# Substitutions in a nanobody against an ASCH domain-containing protein

The target is an ASCH domain-containing protein from Leuconostoc.

Target sequence: MKALVIRQPYASQIMFGSKKIEYRSWHPGKVTDFLVVSSAKSQQGTFDLMLPKRTALATVHIDRVSQDDDIYAWHLTVTSWVKPFLVKGKLGWLSIDDRLIHQNTAVLADLKSYRCDKIVSSRIEPFEKELSAIAMSQMPKTYAKVLADSGLDELYKVWQARHQHGY

Starting nanobody, numbered sequentially along the chain: QVQLQESGGGLVQAGGSLRLSCAASGSISFILRVDWDRQAPGKQRELVATINYLGSTSYADSVKGRFTISRDNAKNTVYLQMNSLKPEDTAVYYCNAQILRLLGLQYDYWGQGTQVTVSS

Modelled complex:
Amino acid sequence: MKALVIRQPYASQIMFGSKKIEYRSWHPGKVTDFLVVSSAKSQQGTFDLMLPKRTALATVHIDRVSQDDDIYAWHLTVTSWVKPFLVKGKLGWLSIDDRLIHQNTAVLADLKSYRCDKIVSSRIEPFEKELSAIAMSQMPKTYAKVLADSGLDELYKVWQARHQHGY
Amino acid sequence: QVQLQESGGGLVQAGGSLRLSCAASGSISFILRVDWDRQAPGKQRELVATINYLGSTSYADSVKGRFTISRDNAKNTVYLQMNSLKPEDTAVYYCNAQILRLLGLQYDYWGQGTQVTVSS
């Protein structure tokens, strides 16, 4: 299956169905379906410390492609969640061995309530647990200590103070 | 939803021991921190012991060296081993779990409490 590396938080937003359009300077060509992989790199100025990086998350279908000047809008629908696994990313299309990809389509029935009502169903819970564990294991030690000692609100304040200066 | 169930309370003589358990069930994504609090009749609730997801522990001065907090991640259970119990340890003991969701939300959950009574 073809895969695409997407920066956080956008990779998770696609997985959750809250982001429905991926903007690229290039057309997807003959690719109609792909595996979403989160990047090792964050979108500058975005808080993503609790989101898994370098991880296969979901499959999507490209419903249509629209164009405005040099920008292509890829209109996406989530087609499955996948059992998470680490992926070493590169620019452009990756080819991933289909034997690594274990799709779960049953979660799609729960996706709207998960996103809109914050309901973690029994189908979603195993994915939430595994992806959270990956993200926490990837968190830099100084941030992990702030989170462990002082919780999410303090982590955000510490992160914001360091990144409001262009870091 | 997350549900916390305390157990292991009861009546014990001074100098005795009890082991409290806090078992978590339901939609458990990631437990950041579990606290044991206690409240004696006519007193304010006080923090007794804490364990966080990094394994760091802390204790109230009144219980240091007597109480030990620990966890079993396979069972989603946190324990409070209470040794050398004193009448002053008589209280209702509550567990509190702070849970992190992948959507970037943090929730607190409380158990119903378990009574510990230490007779002289």

All structures and binding effects here are computed rather than measured, so they may be mistaken.

## 1. Position 103

With arginine in place of the nanobody's Leu103, in CDR3, predicted affinity is lower. Leucine lies against the target's Phe16, Tyr114 and Lys118. Arginine keeps the aromatic contacts and hydrogen-bonds to the backbone of Tyr114 and Arg115, but leaves Lys118. Those bonds probably do not repay placing a positive charge by a hydrophobic patch with basic neighbours. The starting design remains the template.

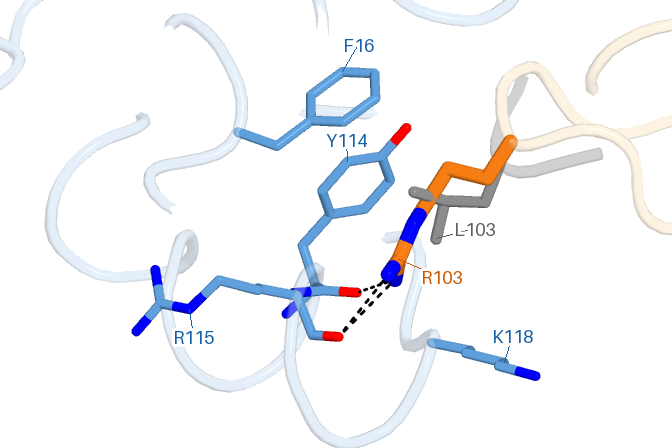
Arginine in place of Leu103 near Phe16, Tyr114, Arg115 and Lys118, with the old side chain gray, the new one orange and target residues blue. Dashes in these pictures mark polar contacts in a single prediction; a bond that most other predictions lack is treated as absent in the text.

## 2. Position 53

Glycine in place of Tyr53, in CDR2, gives a far lower predicted affinity. Tyrosine rests on the target's Leu147 and Ala148 and hydrogen-bonds to the backbone of Ala144. The variant cannot be placed reliably on the target, plausibly because glycine removes the ring and loosens the loop.

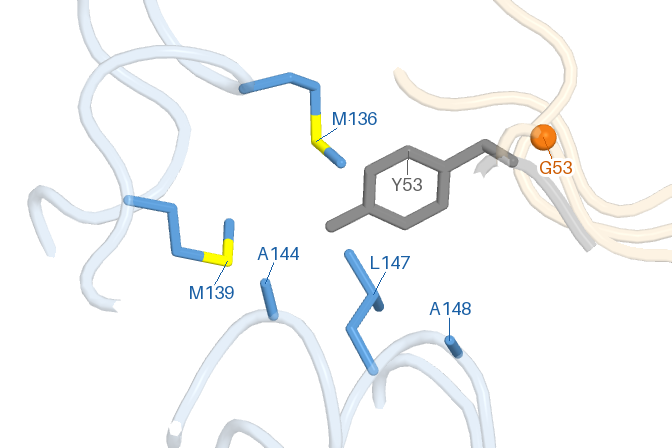
Glycine in place of Tyr53, with target residues Met136, Ala144, Leu147 and Ala148.

## 3. Positions 100 and 102

Phenylalanine in place of Leu100 and methionine in place of Leu102, both in CDR3, together bring a higher predicted affinity. Phe100 keeps the target's Met50 and Leu152 and trades Leu147 for Ser132 and Met136. Met102 holds on to Leu131 and Glu128, including the backbone hydrogen bond to the latter, but loses Phe16 in this model.

Elsewhere, the nanobody's Tyr53 reaches Met136, and its Ser29 gains a backbone hydrogen bond to Glu125. The larger ring may fill this largely hydrophobic surface better, though the two substitutions cannot be judged separately. This variant becomes the template.

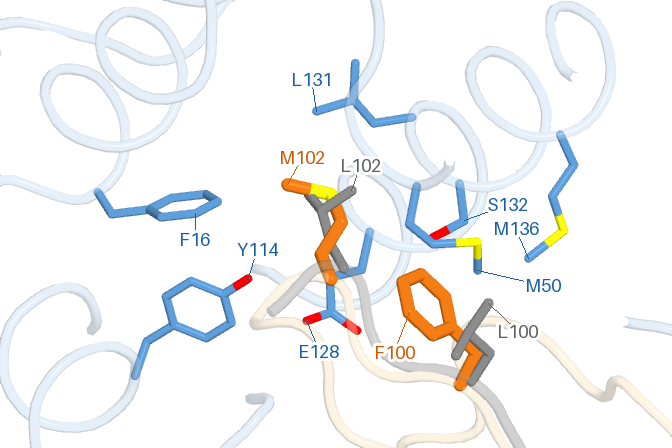
Phenylalanine in place of Leu100 and methionine in place of Leu102, with target residues including Phe16, Met50, Glu128, Leu131 and Met136.

## 4. Position 103

On the new template, arginine in place of Leu103 leaves predicted affinity much lower. It again exchanges the target's Lys118 for Arg115 and bonds to the backbone of Tyr114 and Arg115. The nanobody's Arg101 gains a salt bridge with Glu128, while its Phe100 loses Leu152. The added polar contacts apparently do not compensate for replacing leucine.

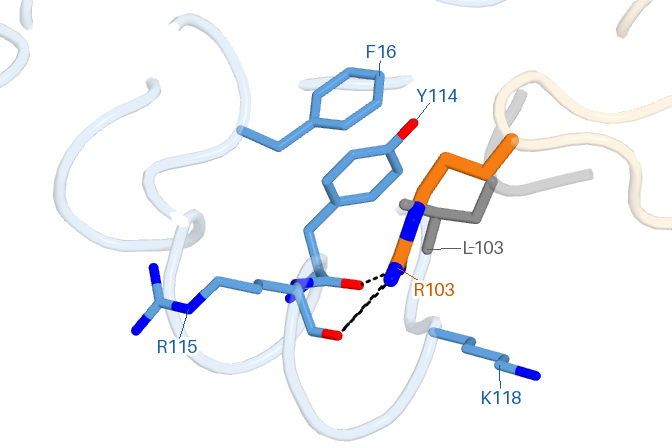
Arginine in place of Leu103, with target residues Phe16, Tyr114, Arg115 and Lys118.

## 5. Position 54

Predicted affinity is far lower with valine in place of Leu54. This CDR2 leucine covers the target's Ala144 and Ala148, about a helical turn apart. The variant yields no dependable model of the complex, so I can only suggest that the shorter, beta-branched valine fits this surface poorly.

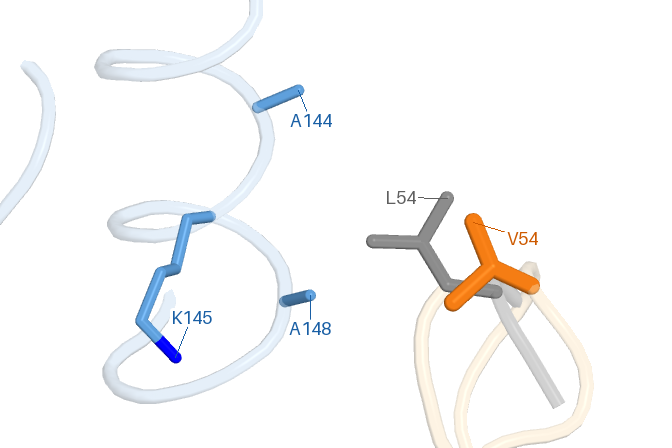
Valine in place of Leu54, with target residues Ala144, Lys145 and Ala148.

## 6. Positions 54 and 107

Tryptophan in place of Leu54, combined with phenylalanine in place of Tyr107, also gives a much lower predicted affinity. The binding arrangement again becomes uncertain. Tyr107, in CDR3, only grazes the target's Lys118 in the template, so I suspect the bulky indole over Ala144 and Ala148, but either substitution could be responsible.

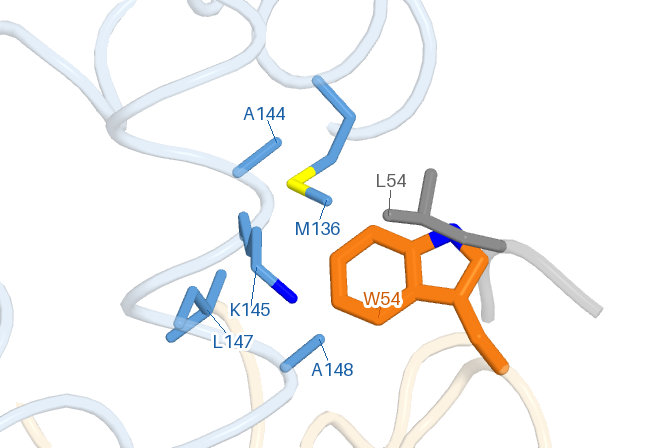
Tryptophan in place of Leu54, with target residues including Ala144, Lys145, Leu147 and Ala148.

## 7. Position 53

With phenylalanine in place of Tyr53, predicted affinity is higher. The ring still meets the target's Met136, Leu147 and Ala148, and a nonpolar contact with Ala144 replaces the hydrogen bond to its backbone. Taken with the glycine variant, this suggests that the ring is what matters, and that a hydroxyl here costs more to bury than its bond returns. Phe53 joins the template.

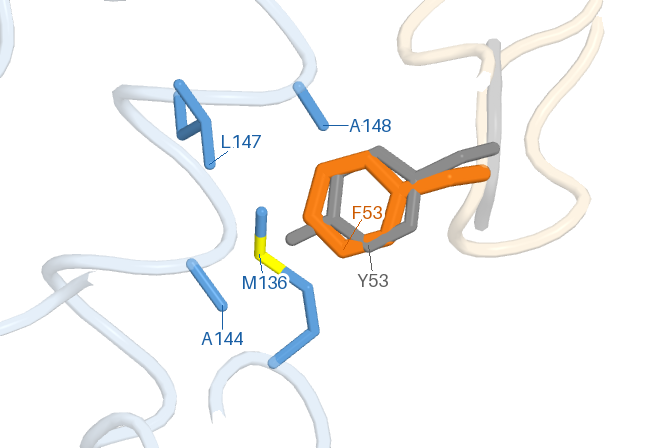
Phenylalanine in place of Tyr53, with target residues Met136, Ala144, Leu147 and Ala148.

## 8. Position 104

Asparagine in place of Gly104, in CDR3, makes predicted affinity far lower. Glycine just brushes the target's Leu152, and asparagine adds only glancing contacts with Phe47 and Met50. The nanobody's Asn52 gains a hydrogen bond to the Ala148 backbone, but its Ser29 loses Glu125 and its Leu54 loses Ala144. The loop may need glycine's conformational freedom or small size.

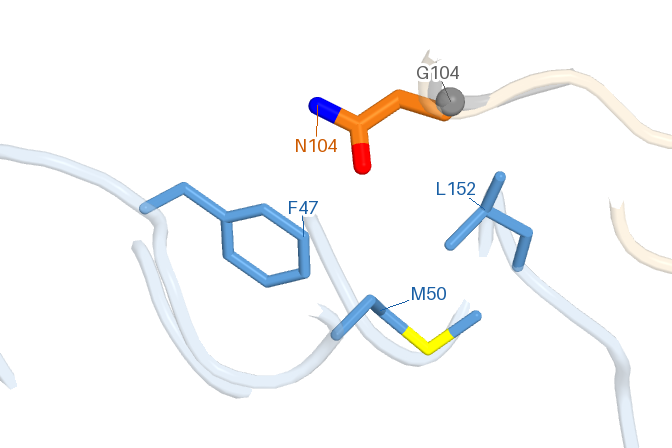
Asparagine in place of Gly104, with target residues Phe47, Met50 and Leu152.

## 9. Position 103

Arginine in place of Leu103, now alongside Phe53, once more gives a far lower predicted affinity. It loses the target's Phe16 and Lys118 and keeps only Tyr114, bonding to its backbone. The nanobody's Arg101 again pairs with Glu128, but its Phe53 leaves Met136 and its Arg33 loses a bond to the Asp149 backbone. The same direction on three templates argues that arginine itself suits this site poorly.

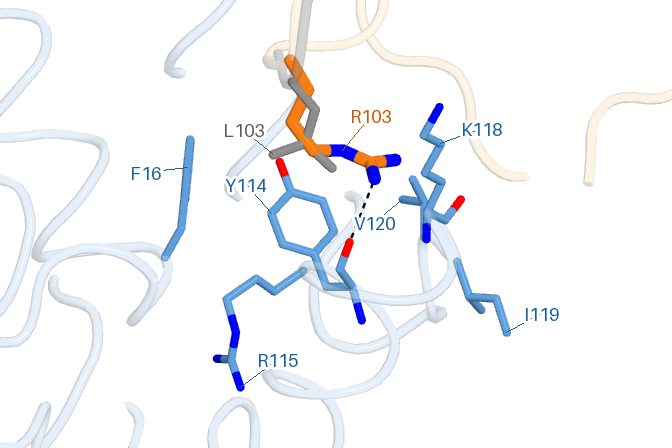
Arginine in place of Leu103, with target residues including Phe16, Tyr114, Lys118 and Val120.

## 10. Positions 30 and 103

Predicted affinity is much lower with serine in place of Phe30 and tyrosine in place of Leu103. In the template, Phe30 of CDR1 spreads across the target's Ser132, Ala133 and Met136, while Leu103 sits by Phe16, Tyr114 and Lys118. The variant has no trustworthy modelled position. Serine could leave a gap and tyrosine could crowd its site, but the effects cannot be separated.

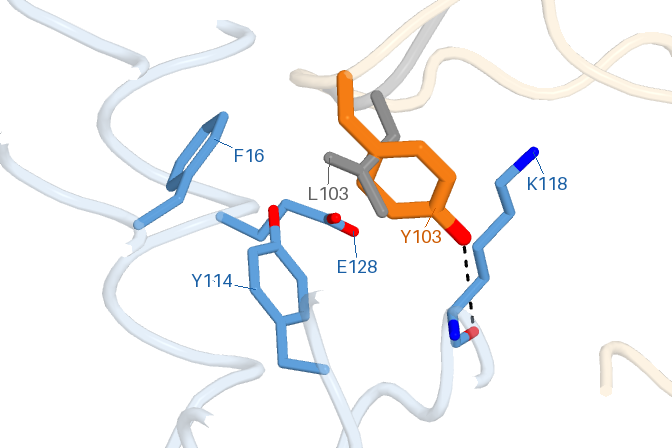
Tyrosine in place of Leu103, with target residues Phe16, Tyr114, Lys118 and Glu128.

## 11. Position 105

For glycine in place of Leu105, in CDR3, predicted affinity is higher. Leucine leans on the target's Lys118, whereas glycine only skims Leu152, and the nanobody's Leu103 also lets go of Lys118. The contacts do not explain the gain, though a second glycine beside Gly104 may ease the turn. Gly105 is carried into the template.

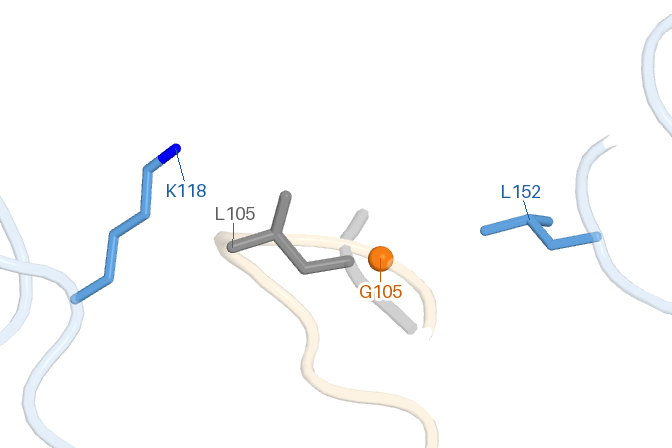
Glycine in place of Leu105, with target residues Lys118 and Leu152.

## 12. Position 32

Proline in place of Leu32, in CDR1, brings a far lower predicted affinity. Firm contact with the target's Leu147 becomes marginal, and the nanobody's Phe30 slips off Ser132 and Ala133. The backbone hydrogen bond to Glu125 also passes from Ser29 to Ile28. Proline's constrained backbone probably reshapes the loop.

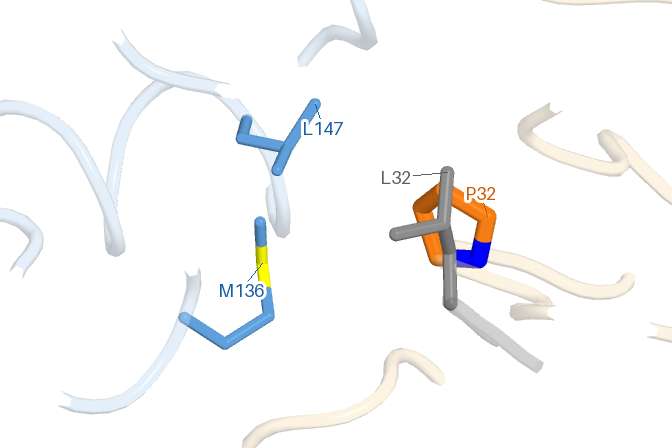
Proline in place of Leu32, with target residues Met136 and Leu147.

## 13. Positions 32 and 98

With isoleucine in place of Leu32 and arginine in place of Gln98, predicted affinity is essentially unchanged. Isoleucine preserves the hydrophobic contact with the target's Leu147. In CDR3, Gln98 has no stable partner on the target, and arginine only brushes Ser150 and Gly151. Both seem tolerated, unless their effects cancel, and neither is kept.

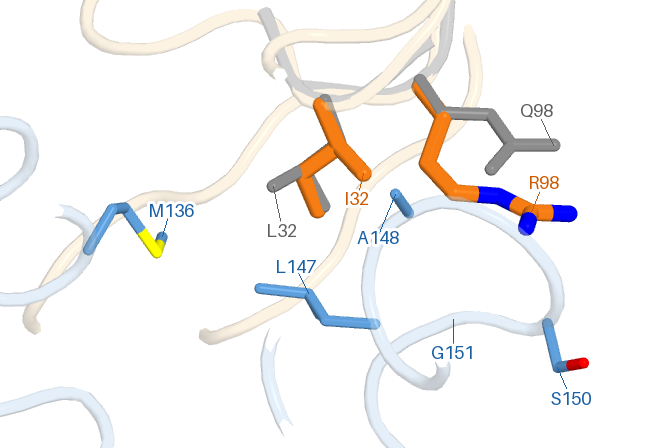
Isoleucine in place of Leu32 and arginine in place of Gln98, with target residues including Leu147, Ser150 and Gly151.

## 14. Position 29

Tryptophan in place of Ser29, in CDR1, leaves predicted affinity far lower. Serine hydrogen-bonds to the target's Glu128 and, through its backbone, to Glu125. Tryptophan lies against Glu128 and Lys129 but makes neither bond, and the nanobody's Ser27 loses its bond to the Val120 backbone. This acidic spot appears to suit a small hydrogen-bond donor.

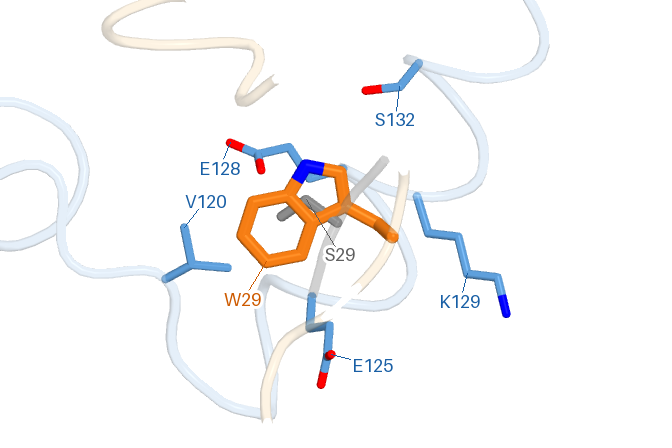
Tryptophan in place of Ser29, with target residues including Val120, Glu125, Glu128 and Lys129.

## 15. Position 30

Predicted affinity is lower for leucine in place of Phe30. Leucine retains the target's Ser132 and Met136 but misses Ala133. In addition, the nanobody's Phe100 loses Ser132 and its Leu54 loses Ala144. The broad ring seems to cover this helix more fully and may help seat the other loops.

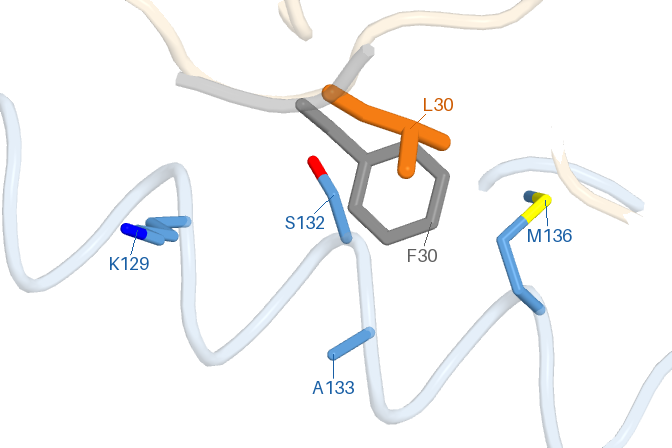
Leucine in place of Phe30, with target residues Lys129, Ser132, Ala133 and Met136.

## 16. Positions 32 and 104

Valine in place of Leu32, together with proline in place of Gly104, gives a much lower predicted affinity. Valine still meets the target's Leu147, and residue 104 goes from grazing Lys118 to a backbone hydrogen bond with it. However, the nanobody's Phe30 loses Ser132 and Ala133, and its Ser29 loses Glu125. A shorter side chain in CDR1, a stiffer CDR3, or both could be the cause.

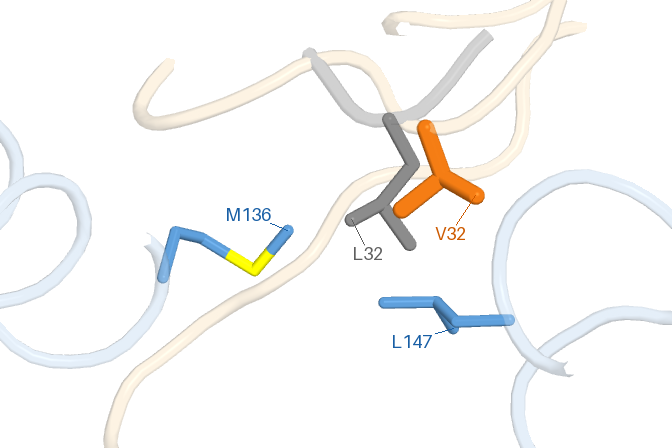
Valine in place of Leu32, with target residues Met136 and Leu147.

## 17. Position 33

With isoleucine in place of Arg33, in CDR1, predicted affinity is lower. Arginine hydrogen-bonds to the backbone of the target's Asp149, while isoleucine offers only a nonpolar contact with Ala148. Carbonyls near the end of a helix often lack partners, which may favor a long, positively charged donor here.

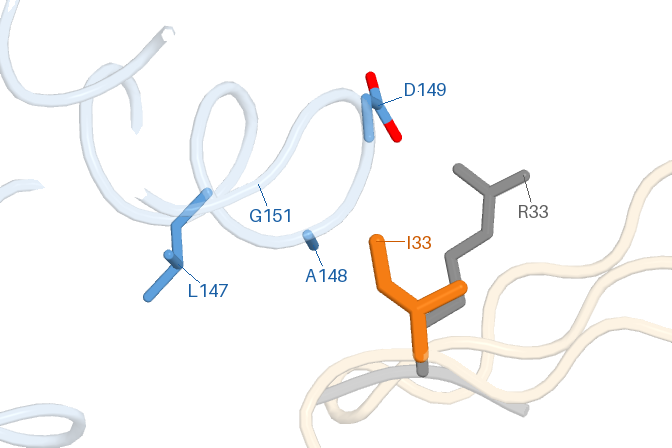
Isoleucine in place of Arg33, with target residues Leu147, Ala148, Asp149 and Gly151.

## 18. Position 28

Lysine in place of Ile28, in CDR1, results in a lower predicted affinity. Isoleucine hardly reaches the target's Glu125, whereas lysine lies against it and makes a backbone hydrogen bond, though no salt bridge. Meanwhile, the nanobody's Ser27 loses both its packing and its hydrogen bond with Val120, which may outweigh the new contact.

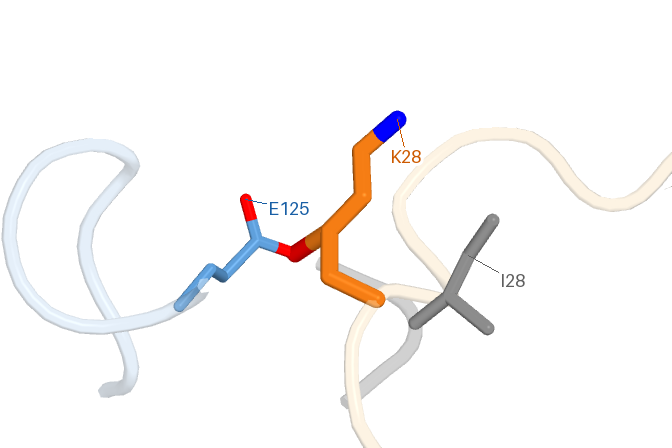
Lysine in place of Ile28, with target residue Glu125.

## What the target wants from a binder

The best design is variant 11, which carries Phe53, Phe100, Met102 and Gly105. Its predicted affinity is far higher than that of the starting nanobody, and its interface is modelled with confidence.

Final sequence: QVQLQESGGGLVQAGGSLRLSCAASGSISFILRVDWDRQAPGKQRELVATINFLGSTSYADSVKGRFTISRDNAKNTVYLQMNSLKPEDTAVYYCNAQIFRMLGGQYDYWGQGTQVTVSS

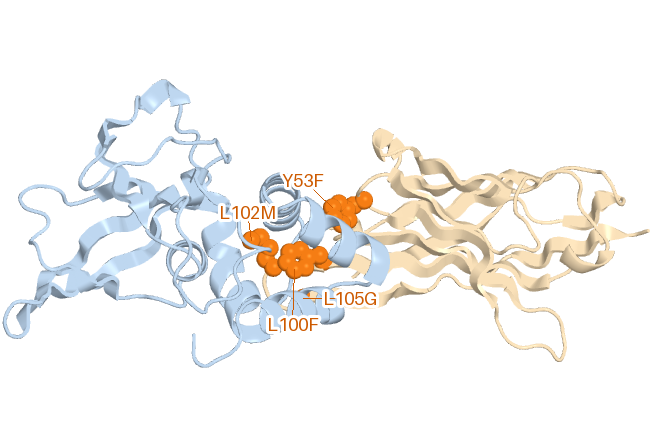
The final complex, with the target pale blue, the nanobody pale orange and the side chains that differ from the start as orange spheres.

The predictions favor hydrophobic side chains over the target's helices. The nanobody's Phe30, Phe53 and Phe100 converge on the target's Met136, with Phe100 extending to Met50 and Leu152. Leucine, or probably isoleucine, at 32 covers Leu147, and leucine at 54 covers Ala144 and Ala148. At a second patch, the nanobody's Met102 meets the target's Phe16 and Leu131 in the final model, and its Leu103 meets Phe16 and Tyr114. Phe100 and Met102 are supported only as a pair.

Around these patches, the predictions favor keeping the nanobody's hydrogen bonds: Ser29 to the target's Glu125 and Glu128, Ser27 to the Val120 backbone, and Arg33 to the Asp149 backbone. Gln106 also bonds to the Leu152 backbone, though it is never varied. Glycine is preferred at 104 and 105, perhaps for the shape of CDR3.

The predictions disfavor arginine at 103, smaller side chains at 30, 53 and 54, proline at 32, tryptophan at 29, lysine at 28, isoleucine at 33 and asparagine at 104. Several of these variants gain a contact while losing others, so each new bond has to be weighed against what shifts elsewhere in the interface.